Design review: a minibinder against a putative aspartate aminotransferase

The site on this putative aspartate aminotransferase from Pseudomonadaceae posed a problem of mixed chemistry. Aromatic and aliphatic side chains lay among arginines and glycine-containing loops, so a binder had to cover nonpolar surface while accommodating charges and backbone groups that are costly to take out of water.

Target sequence: MGFLAEQVAAYRQRRDVLVAALGQVAGLEVLVPQGGFFVFVRCAGLLGRYRPDGQRVNSDADVVAWLLESGVAGVAGSAYGLSPWFRLSIATATDTVREAGRRIARACAQLHSGETT

Starting minibinder, 90 residues: MKVEKEKIENGVDFEVEYENKKINIAVDDDELNLEVWGRVSKEEVKETAKKVVELAEKILKENGIEVNAEVTVPIMGEDKLYEVKEIKKI

Predicted complex (target, then binder):
């Protein structure tokens, strides 16, 4: 484990990569526990928006379903009484976590406010 | 109780469904990481953390994994995050 801060545990590095990506996404609020290697995301800012196919996003479960179509798996908080939150796992390779961050940003950017496009 | 095991880059991850809660137990580079999702009241937080640590110890032992760690257990409860520190050695 070397001698520089750059030798951070891989789990923390993956968390930080994902948090940085999510912090740039309008409509999301990211909460990072000190002791855990999970990212909790509040998606209230996305609710009421529409998918490209015209479906309205009304819950964290709808957000999770939409992200899954973009290849990102999450856990909807509403299934556990935790609306409107979802959780993202960082138990995967760093390159995969970085790609997940990109996919989330792209997917969220596709959700529009209900104005005709 | 349903347990799903997954290899990760530098360790192993267990996703556990127990008593209507989702519990994650991950060992990555010899660090133990625990997380709880579920309806957990403020009054139940410490006991829930203790139960999760005990469950993690059992699962890790059954899988031949030994970890000597102090952990903080984040519990995303009913409407806010709780963090329970100074969990005993596993």
């Amino acid at each position: 484990m070397g001698f520089l801060a750059e030798q951070v545990a891989a789990y923390r590095q993956r968390r930080d990569v994902l948090v940085a990506a999510l912090g740039q996404v309008a409509g999301l609020e990211v909460l990072v526990p000190q002791g855990g290697f999970f990212v909790f995301v509040r998606c209230a800012g996305l609710l009421g928006r529409y998918r490209p196919d015209g479906q309205r996003v009304n819950s964290d479960a709808d957000v999770v379903a939409w992200l899954l179509e973009s290849g990102v798996a999450g856990v909807a908080g509403s299934a556990y009484g935790l609306s409107p939150w979802f959780r993202l796992s960082i138990a995967t390779a760093t390159d995969t976590v970085r790609e997940a961050g990109r996919r989330i940003a792209r997917a969220c950017a596709q959700l529009h406010s209900g104005e005709t496009t | 109780m349903k347990v799903e095991k997954e290899k990760i880059e530098n360790g192993v991850d267990f996703e556990v469904e127990y008593e209507n809660k989702k519990i994650n137990i991950a060992v990555d580079d010899d660090e133990l990481n625990l997380e709880v999702w579920g309806r957990v009241s403020k009054e139940e937080v410490k006991e829930t953390a203790k139960k999760v640590v005990e469950l993690a110890e059992k699962i890790l032992k059954e899988n031949g994994i030994e970890v000597n760690a102090e952990v903080t257990v984040p519990i995303m409860g009913e409407d806010k995050l709780y963090e329970v520190k100074e969990i005993k050695k596993i």

The binder met the site with a set of strands and their connecting loops. All swaps were made in the binder, and each round was built on, and compared with, the best design so far. Both the structures and the binding outcomes came from computer prediction, and neither was measured.

1. Ala26Tyr/Pro74Asn ranked better and was carried forward. On the third strand, Ala26 had made no lasting contact, whereas tyrosine reached target Phe37. On the fifth, Asn74 gave up the proline's packing against target Pro33 and only grazed target Gly35. Binder Ile8 also settled against Phe37 as binder Asn33 left it, and binder Asn24 gained a hydrogen bond to target Arg87. Better cover of the Phe37 ring was a plausible source of the gain, but neither swap was tested alone.

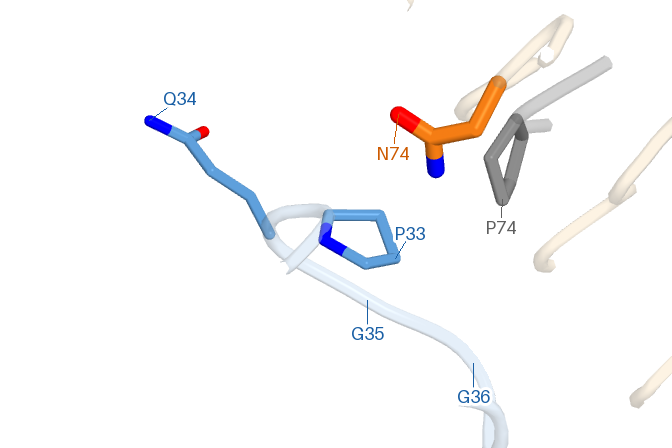
Pro74Asn beside target Pro33, Gln34, Gly35 and Gly36, with the old side chain in gray, the new one in orange and target residues in blue. These views use one predicted model apiece and draw its polar contacts as dashes; a bond that most other predictions lack is treated as absent in the text.

2. Asn24Tyr/Asn33Tyr produced a large predicted loss and was dropped. Asn24, on the third strand, had rested on target Phe38 while hydrogen bonding to target Arg87, and Asn33, on the fourth, had lightly touched target Gly35 and Gly36. With both tyrosines, the binder could not be placed reliably on the target. There may have been too little room for one or both rings.

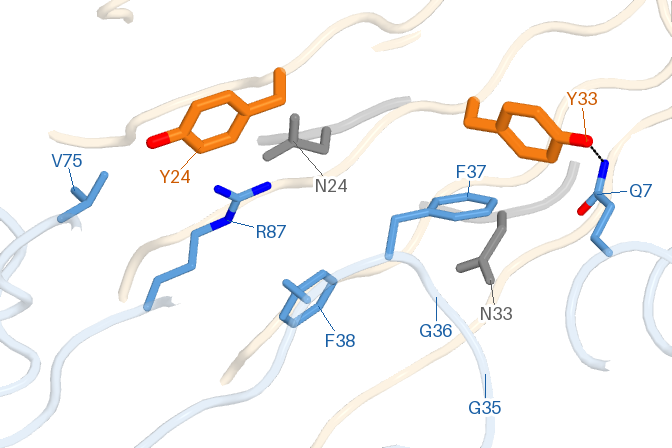
Asn24Tyr/Asn33Tyr among target residues including Gly35, Gly36, Phe38 and Arg87.

3. Asp30Phe/Glu78Arg/Glu83Pro left computed binding about level and was not kept. Loop position 30 lost its contact with target Leu4, and position 83 on the sixth strand let go of target Gln34. Loop residue Arg78 only brushed target Leu82, much as the glutamate had. The lost contacts appeared to be dispensable.

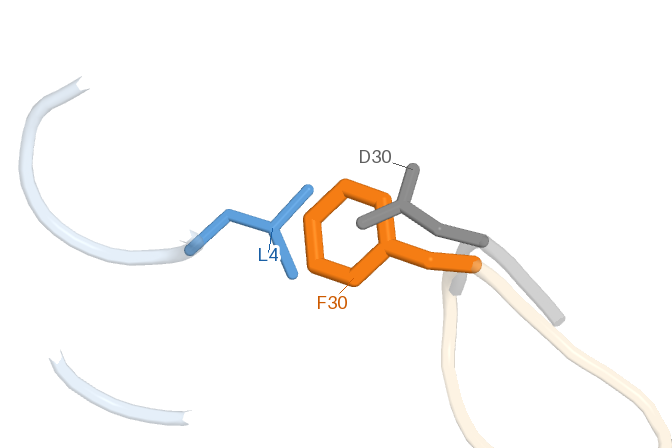
Asp30Phe shown with target Leu4.

4. Glu9Trp was predicted to be harmless but no improvement, so the glutamate stayed. This loop residue had formed a salt bridge with target Arg14 and leaned on target Phe37. Tryptophan gave up the charge pair and spread across target Tyr11, Arg14, Phe37 and Ala91. The broader packing may simply have paid for the missing salt bridge.

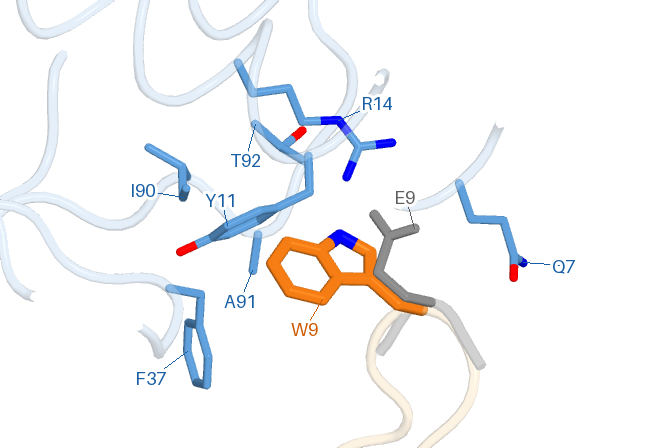
Glu9Trp with target residues including Tyr11, Arg14, Phe37 and Ala91.

5. Asn24Asp/Trp37Leu/Met76Ile ranked worse and was set aside. Trp37, on the fourth strand, had occupied a pocket formed by target Phe40, Val75, Ala76, Gly77, Tyr80, Leu82, Trp85, Phe86 and Arg87, and leucine reached only part of that lining. Ile76, on the fifth strand, kept target Phe40 but lost target Leu31 and Trp85. Asp24 formed a salt bridge with Arg87, while binder Glu15 lost its own. An underfilled pocket was a reasonable suspect, though this round could not apportion the loss.

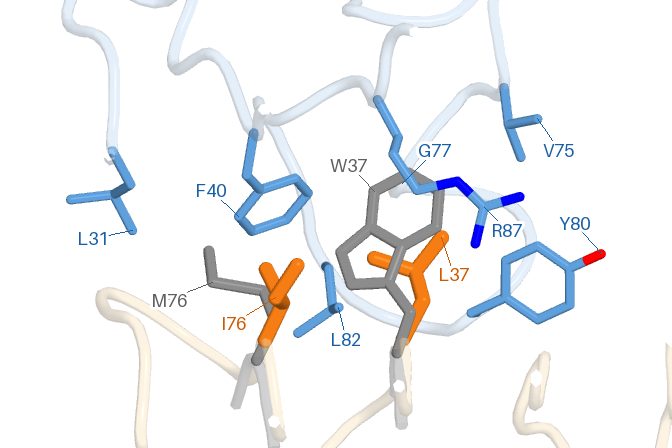
Trp37Leu/Met76Ile with target residues including Leu31, Phe40, Val75, Tyr80 and Leu82.

6. Glu17Tyr was expected to hurt and was not adopted. From the second strand, Glu17 had both packed against target Tyr80 and hydrogen bonded to it. Tyrosine made only glancing contact, and binder Lys22 lost its hydrogen bond to Tyr80 as well. The rigid ring apparently could not follow the path of the flexible side chain.

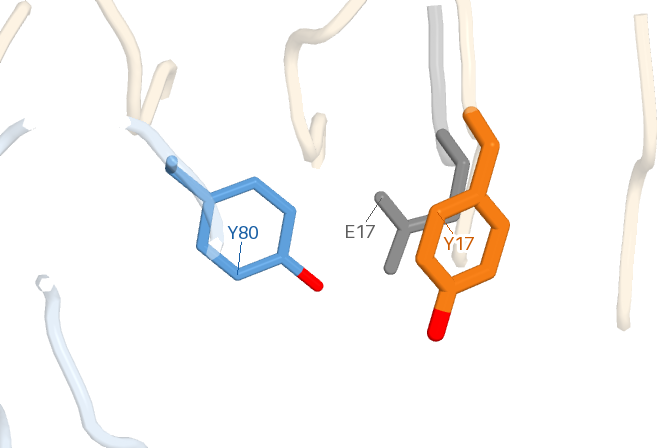
Glu17Tyr next to target Tyr80.

7. With Asn20Gly/Lys22Leu, computed binding went up, and this became the best design so far. Lys22, on the third strand, had lain against target Val75, Tyr80 and Arg87, with a hydrogen bond to Tyr80. Leucine kept only the Tyr80 packing, and loop position 20 stayed at the fringe of that ring. Removing a positive charge beside Arg87 may have helped, or glycine may have eased the turn. The reduced contacts did not themselves explain the gain.

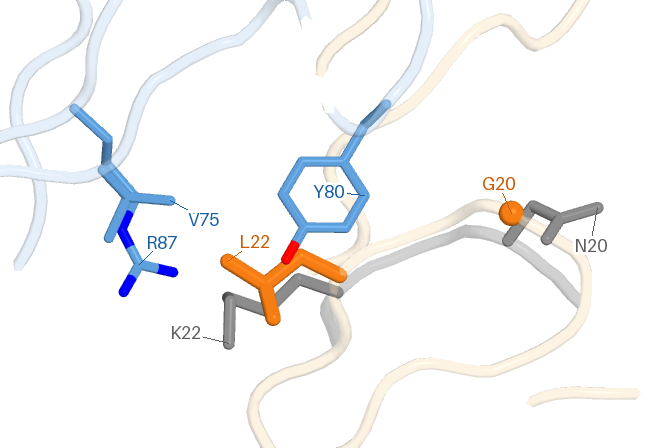
Asn20Gly/Lys22Leu beside target Val75, Tyr80 and Arg87.

8. Leu22Ile/Arg39Gln/Glu78Lys ranked far worse and was discarded. Ile22 touched target Arg87 as well as Tyr80. In the loop after the fourth strand, Gln39 kept a hydrogen bond to target Gly81 but lost the main-chain hydrogen bond with Tyr80. Lys78 preserved the glutamate's contacts with target Leu82 and Trp85. Farther away, binder Ile8 and Glu9 both left target Phe37, suggesting a shift in how the binder sat that could not be traced to one swap.

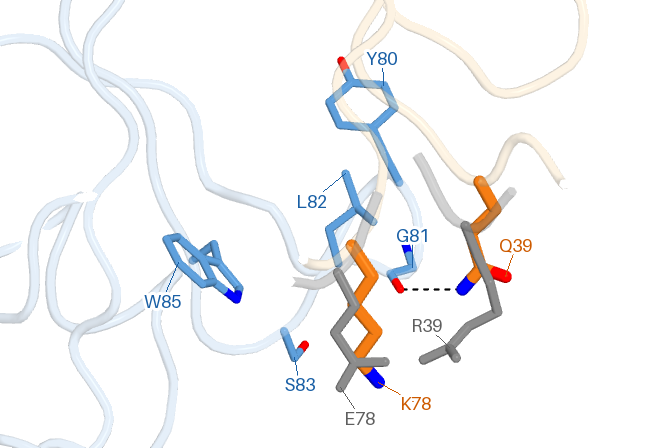
Arg39Gln/Glu78Lys with target Tyr80, Gly81, Leu82, Ser83 and Trp85.

9. Asn24Asp, on its own, was predicted to be harmful, and asparagine was retained. Aspartate still rested on target Phe38 and turned the hydrogen bond with target Arg87 into a salt bridge, but binder Ile8 and Glu9 again came off target Phe37. Arg87 already had a partner in binder Glu15, so a second carboxylate may have cost more to desolvate than it returned.

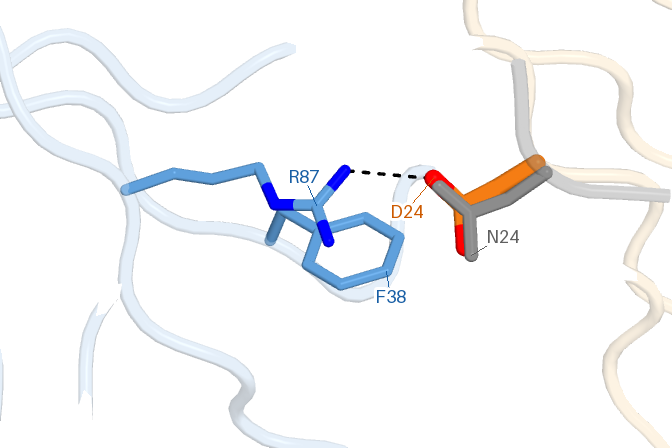
Asn24Asp alongside target Phe38 and Arg87.

10. Tyr26Lys/Glu78Lys brought a predicted loss and was not carried forward. Lys26 still reached target Phe37, but binder Ile8 and Glu9 no longer did. Lys78 stayed against target Leu82 and lost the backbone hydrogen bond to target Trp85. A lysine chain was probably a poorer partner for Phe37 than a flat ring, although the charge reversal at 78 could also have contributed.

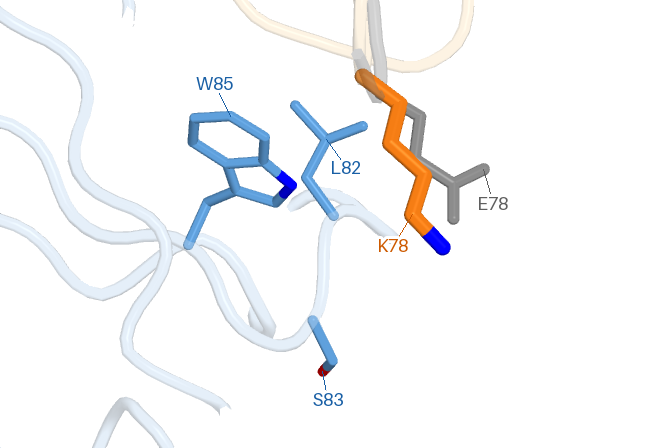
Glu78Lys near target Leu82, Ser83 and Trp85.

11. Glu17Lys made little difference to computed binding, and the best design so far stood. Lysine lost the hydrogen bond to target Tyr80 but still lay against the ring. Read with round 6, this suggested that packing by a long, flexible side chain mattered more here than the hydrogen bond or the sign of the charge.

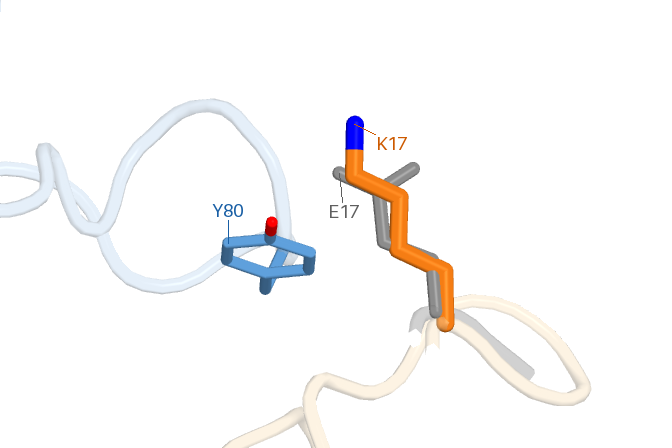
Glu17Lys shown with target Tyr80.

12. Glu17Asp/Leu22Phe sent computed binding sharply down and was rejected. The shorter Asp17 kept the hydrogen bond to target Tyr80 without the packing, while Phe22 extended to target Arg87. Binder Glu15 lost its salt bridge with that arginine, and binder Arg39 lost its main-chain bond to Tyr80. Crowding at 22 and insufficient reach at 17 were both possible causes.

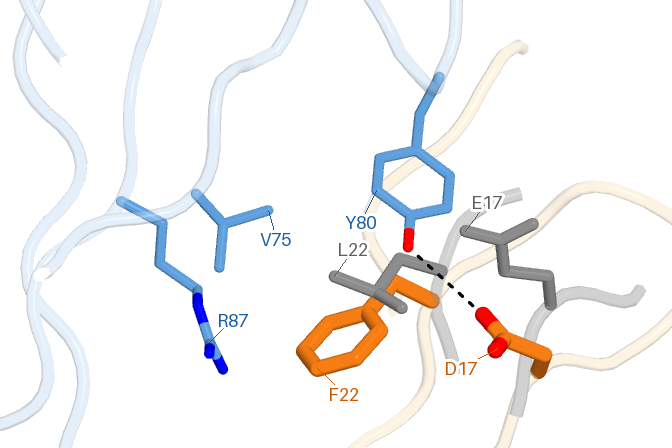
Glu17Asp/Leu22Phe beside target Val75, Tyr80 and Arg87.

13. Glu15Trp/Trp37Gln was predicted to be very harmful and went no further. The pair removed the second strand's salt bridge to target Arg87 and replaced the pocket-filling indole with a smaller, polar amide. No dependable bound arrangement emerged, so the new side chains' contacts were unknown. Either change might have been enough.

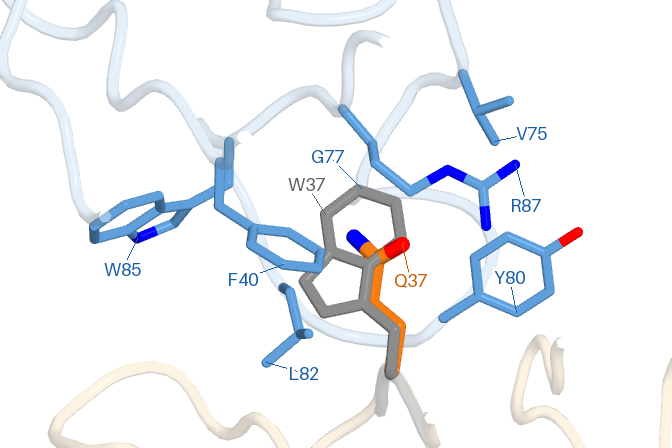
Trp37Gln, with the variant laid onto the earlier design's pose, among target residues including Phe40, Tyr80, Leu82, Trp85 and Arg87.

14. Leu22Asp/Met76Lys/Leu81Val ranked far worse and was also dropped. Leu22 had covered target Tyr80, Met76 had lain across target Leu31, Pro33 and Phe40, and Leu81 on the sixth strand had met Pro33. The variant's position on the target was too uncertain to interpret. Placing charges against largely nonpolar surfaces was a likely problem, with the contribution of the shorter valine unresolved.

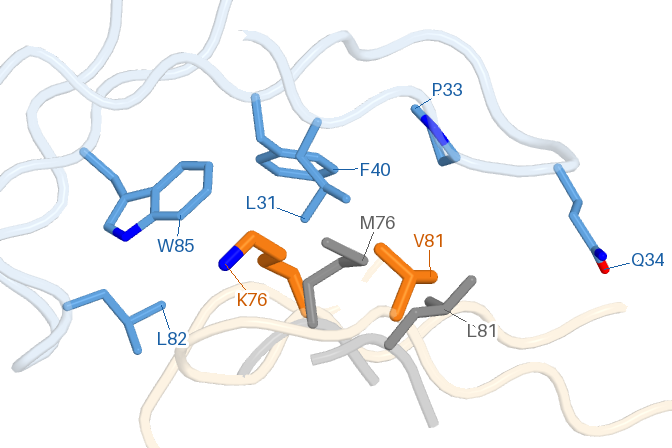
Met76Lys/Leu81Val with target residues including Leu31, Pro33 and Phe40.

15. Glu15Asn/Asn24Trp/Trp37Met was expected to hurt and was not kept. Asn15 scarcely reached target Arg87, and Trp24 exchanged its hydrogen bond to that arginine for added packing on target Phe37. In the pocket, Met37 held only target Phe40 and Arg87. The new aromatic contact seemingly could not offset an emptier pocket and an arginine deprived of those polar partners.

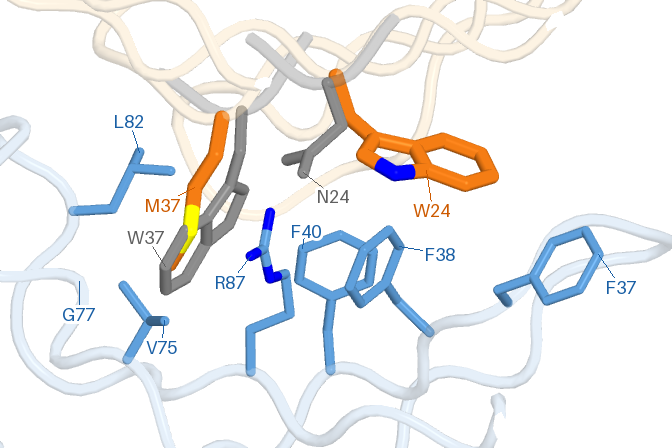
Asn24Trp/Trp37Met among target residues including Phe37, Phe38, Phe40 and Arg87.

16. Trp37Arg caused a large predicted loss, so tryptophan remained. This single swap left the binder without a credible placement, the clearest evidence for the importance of position 37. Arginine probably failed to match the indole's broad nonpolar face, and it would have brought a positive charge into a mostly hydrophobic pocket bordered by target Arg87.

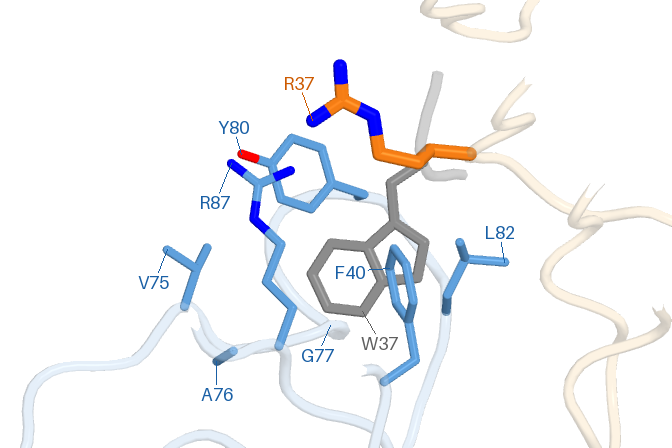
Trp37Arg with target residues including Phe40, Val75, Tyr80, Leu82 and Arg87.

17. Computed binding fell steeply with Leu22Glu/Glu78Gln, which was set aside. Glu22 gained a hydrogen bond to target Tyr80 and a salt bridge with target Arg87. However, Gln78 lost the backbone hydrogen bond to target Trp85 and only skimmed target Leu82, while binder Trp37 lost contact with Trp85 and binder Glu17 stopped packing on Tyr80. As in round 9, an extra acid at Arg87 came with lost packing elsewhere, though here it was not the only swap.

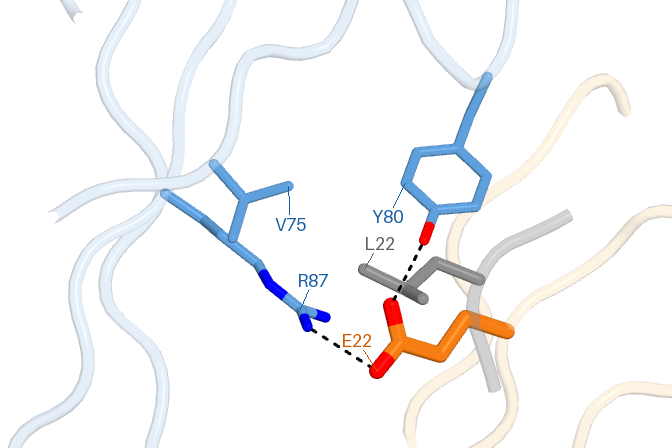
Leu22Glu beside target Val75, Tyr80 and Arg87.

18. Met76Ile was predicted to be helpful and entered the best design so far. Isoleucine retained target Pro33 and Phe40 and gave up target Leu31, so added contact was not the explanation. A beta-branched side chain suits a strand and has less flexibility to lose on binding, which may have favored it. The result suggested that the loss in round 5 had come from the accompanying swaps.

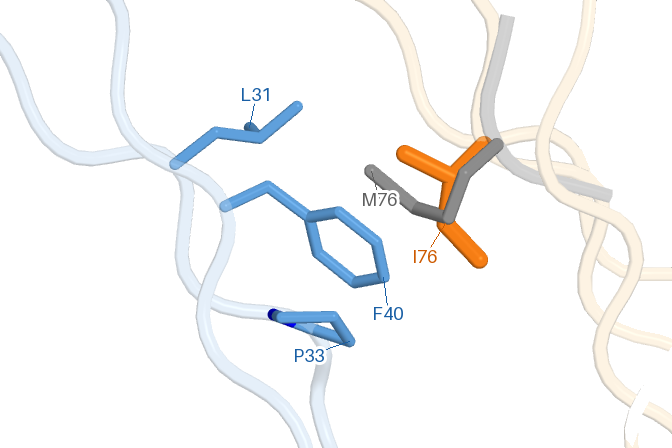
Met76Ile near target Leu31, Pro33 and Phe40.

19. Glu4Lys/Glu35Asn/Arg39Lys gave a predicted gain and was kept. Position 4, on the first strand, had no stable target contact in either form. On the fourth strand, Glu35 had lain against target Phe40, whereas Asn35 hydrogen bonded to the backbone of target Gly35. Lys39 rested on target Gly81 without the arginine's hydrogen bonds. Binder Asn33 and Asn74 also picked up target Gly35 and Pro33, respectively. A closer fit to that target loop may have outweighed the lost bonds, but no swap was isolated.

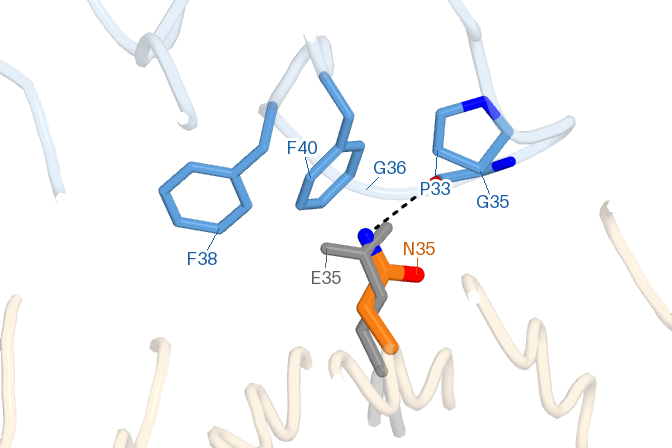
Glu35Asn with target Pro33, Gly35, Gly36, Phe38 and Phe40.

The design from round 19 was the best overall, ranking far better than the start and having a confidently predicted interface. It carried Glu4Lys/Asn20Gly/Lys22Leu/Ala26Tyr/Glu35Asn/Arg39Lys/Pro74Asn/Met76Ile.

Final sequence: MKVKKEKIENGVDFEVEYEGKLINIYVDDDELNLNVWGKVSKEEVKETAKKVVELAEKILKENGIEVNAEVTVNIIGEDKLYEVKEIKKI

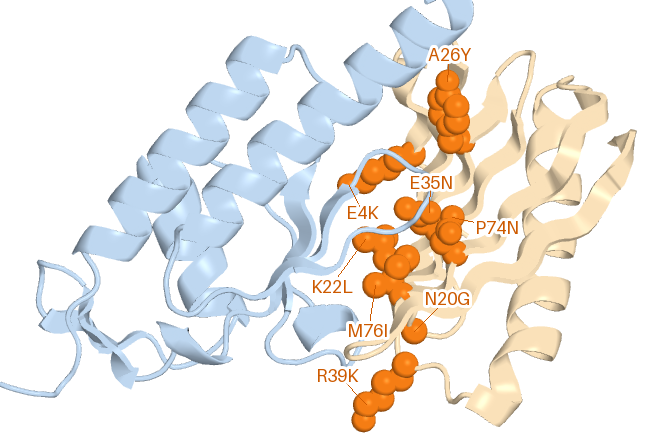
The whole final complex, with the target in pale blue, the binder in pale orange and side chains that differ from the start as orange spheres.

The predictions favored a tryptophan at binder position 37, filling the pocket around target Phe40, Tyr80, Leu82 and Trp85. Beside it, they favored meeting target Arg87 with one acid, binder Glu15, and a small neutral amide, binder Asn24. Target Tyr80 was best served by leucine at binder position 22 and a long, flexible side chain at 17. At target Phe37, the preferred cover was binder Tyr26 with Ile8 and Glu9, and the departure of either of the latter two repeatedly accompanied predicted losses. Binder Ile76 and Leu81 suited the nonpolar patch of target Leu31, Pro33 and Phe40, while Asn35 offered a hydrogen bond to the adjacent loop. The support for binder positions 15, 22, 26, 35 and 81 came only from combined swaps and was less certain.

The predictions disfavored replacing binder Trp37, adding a second acid at target Arg87, and placing tyrosine at binder position 17. Designs with large rings at binder positions 22 or 24, or lysine at 26 or 76, also ranked worse, always in company with other swaps. Across these rounds, keeping the aromatic surfaces well covered was a better guide to computed binding than adding salt bridges.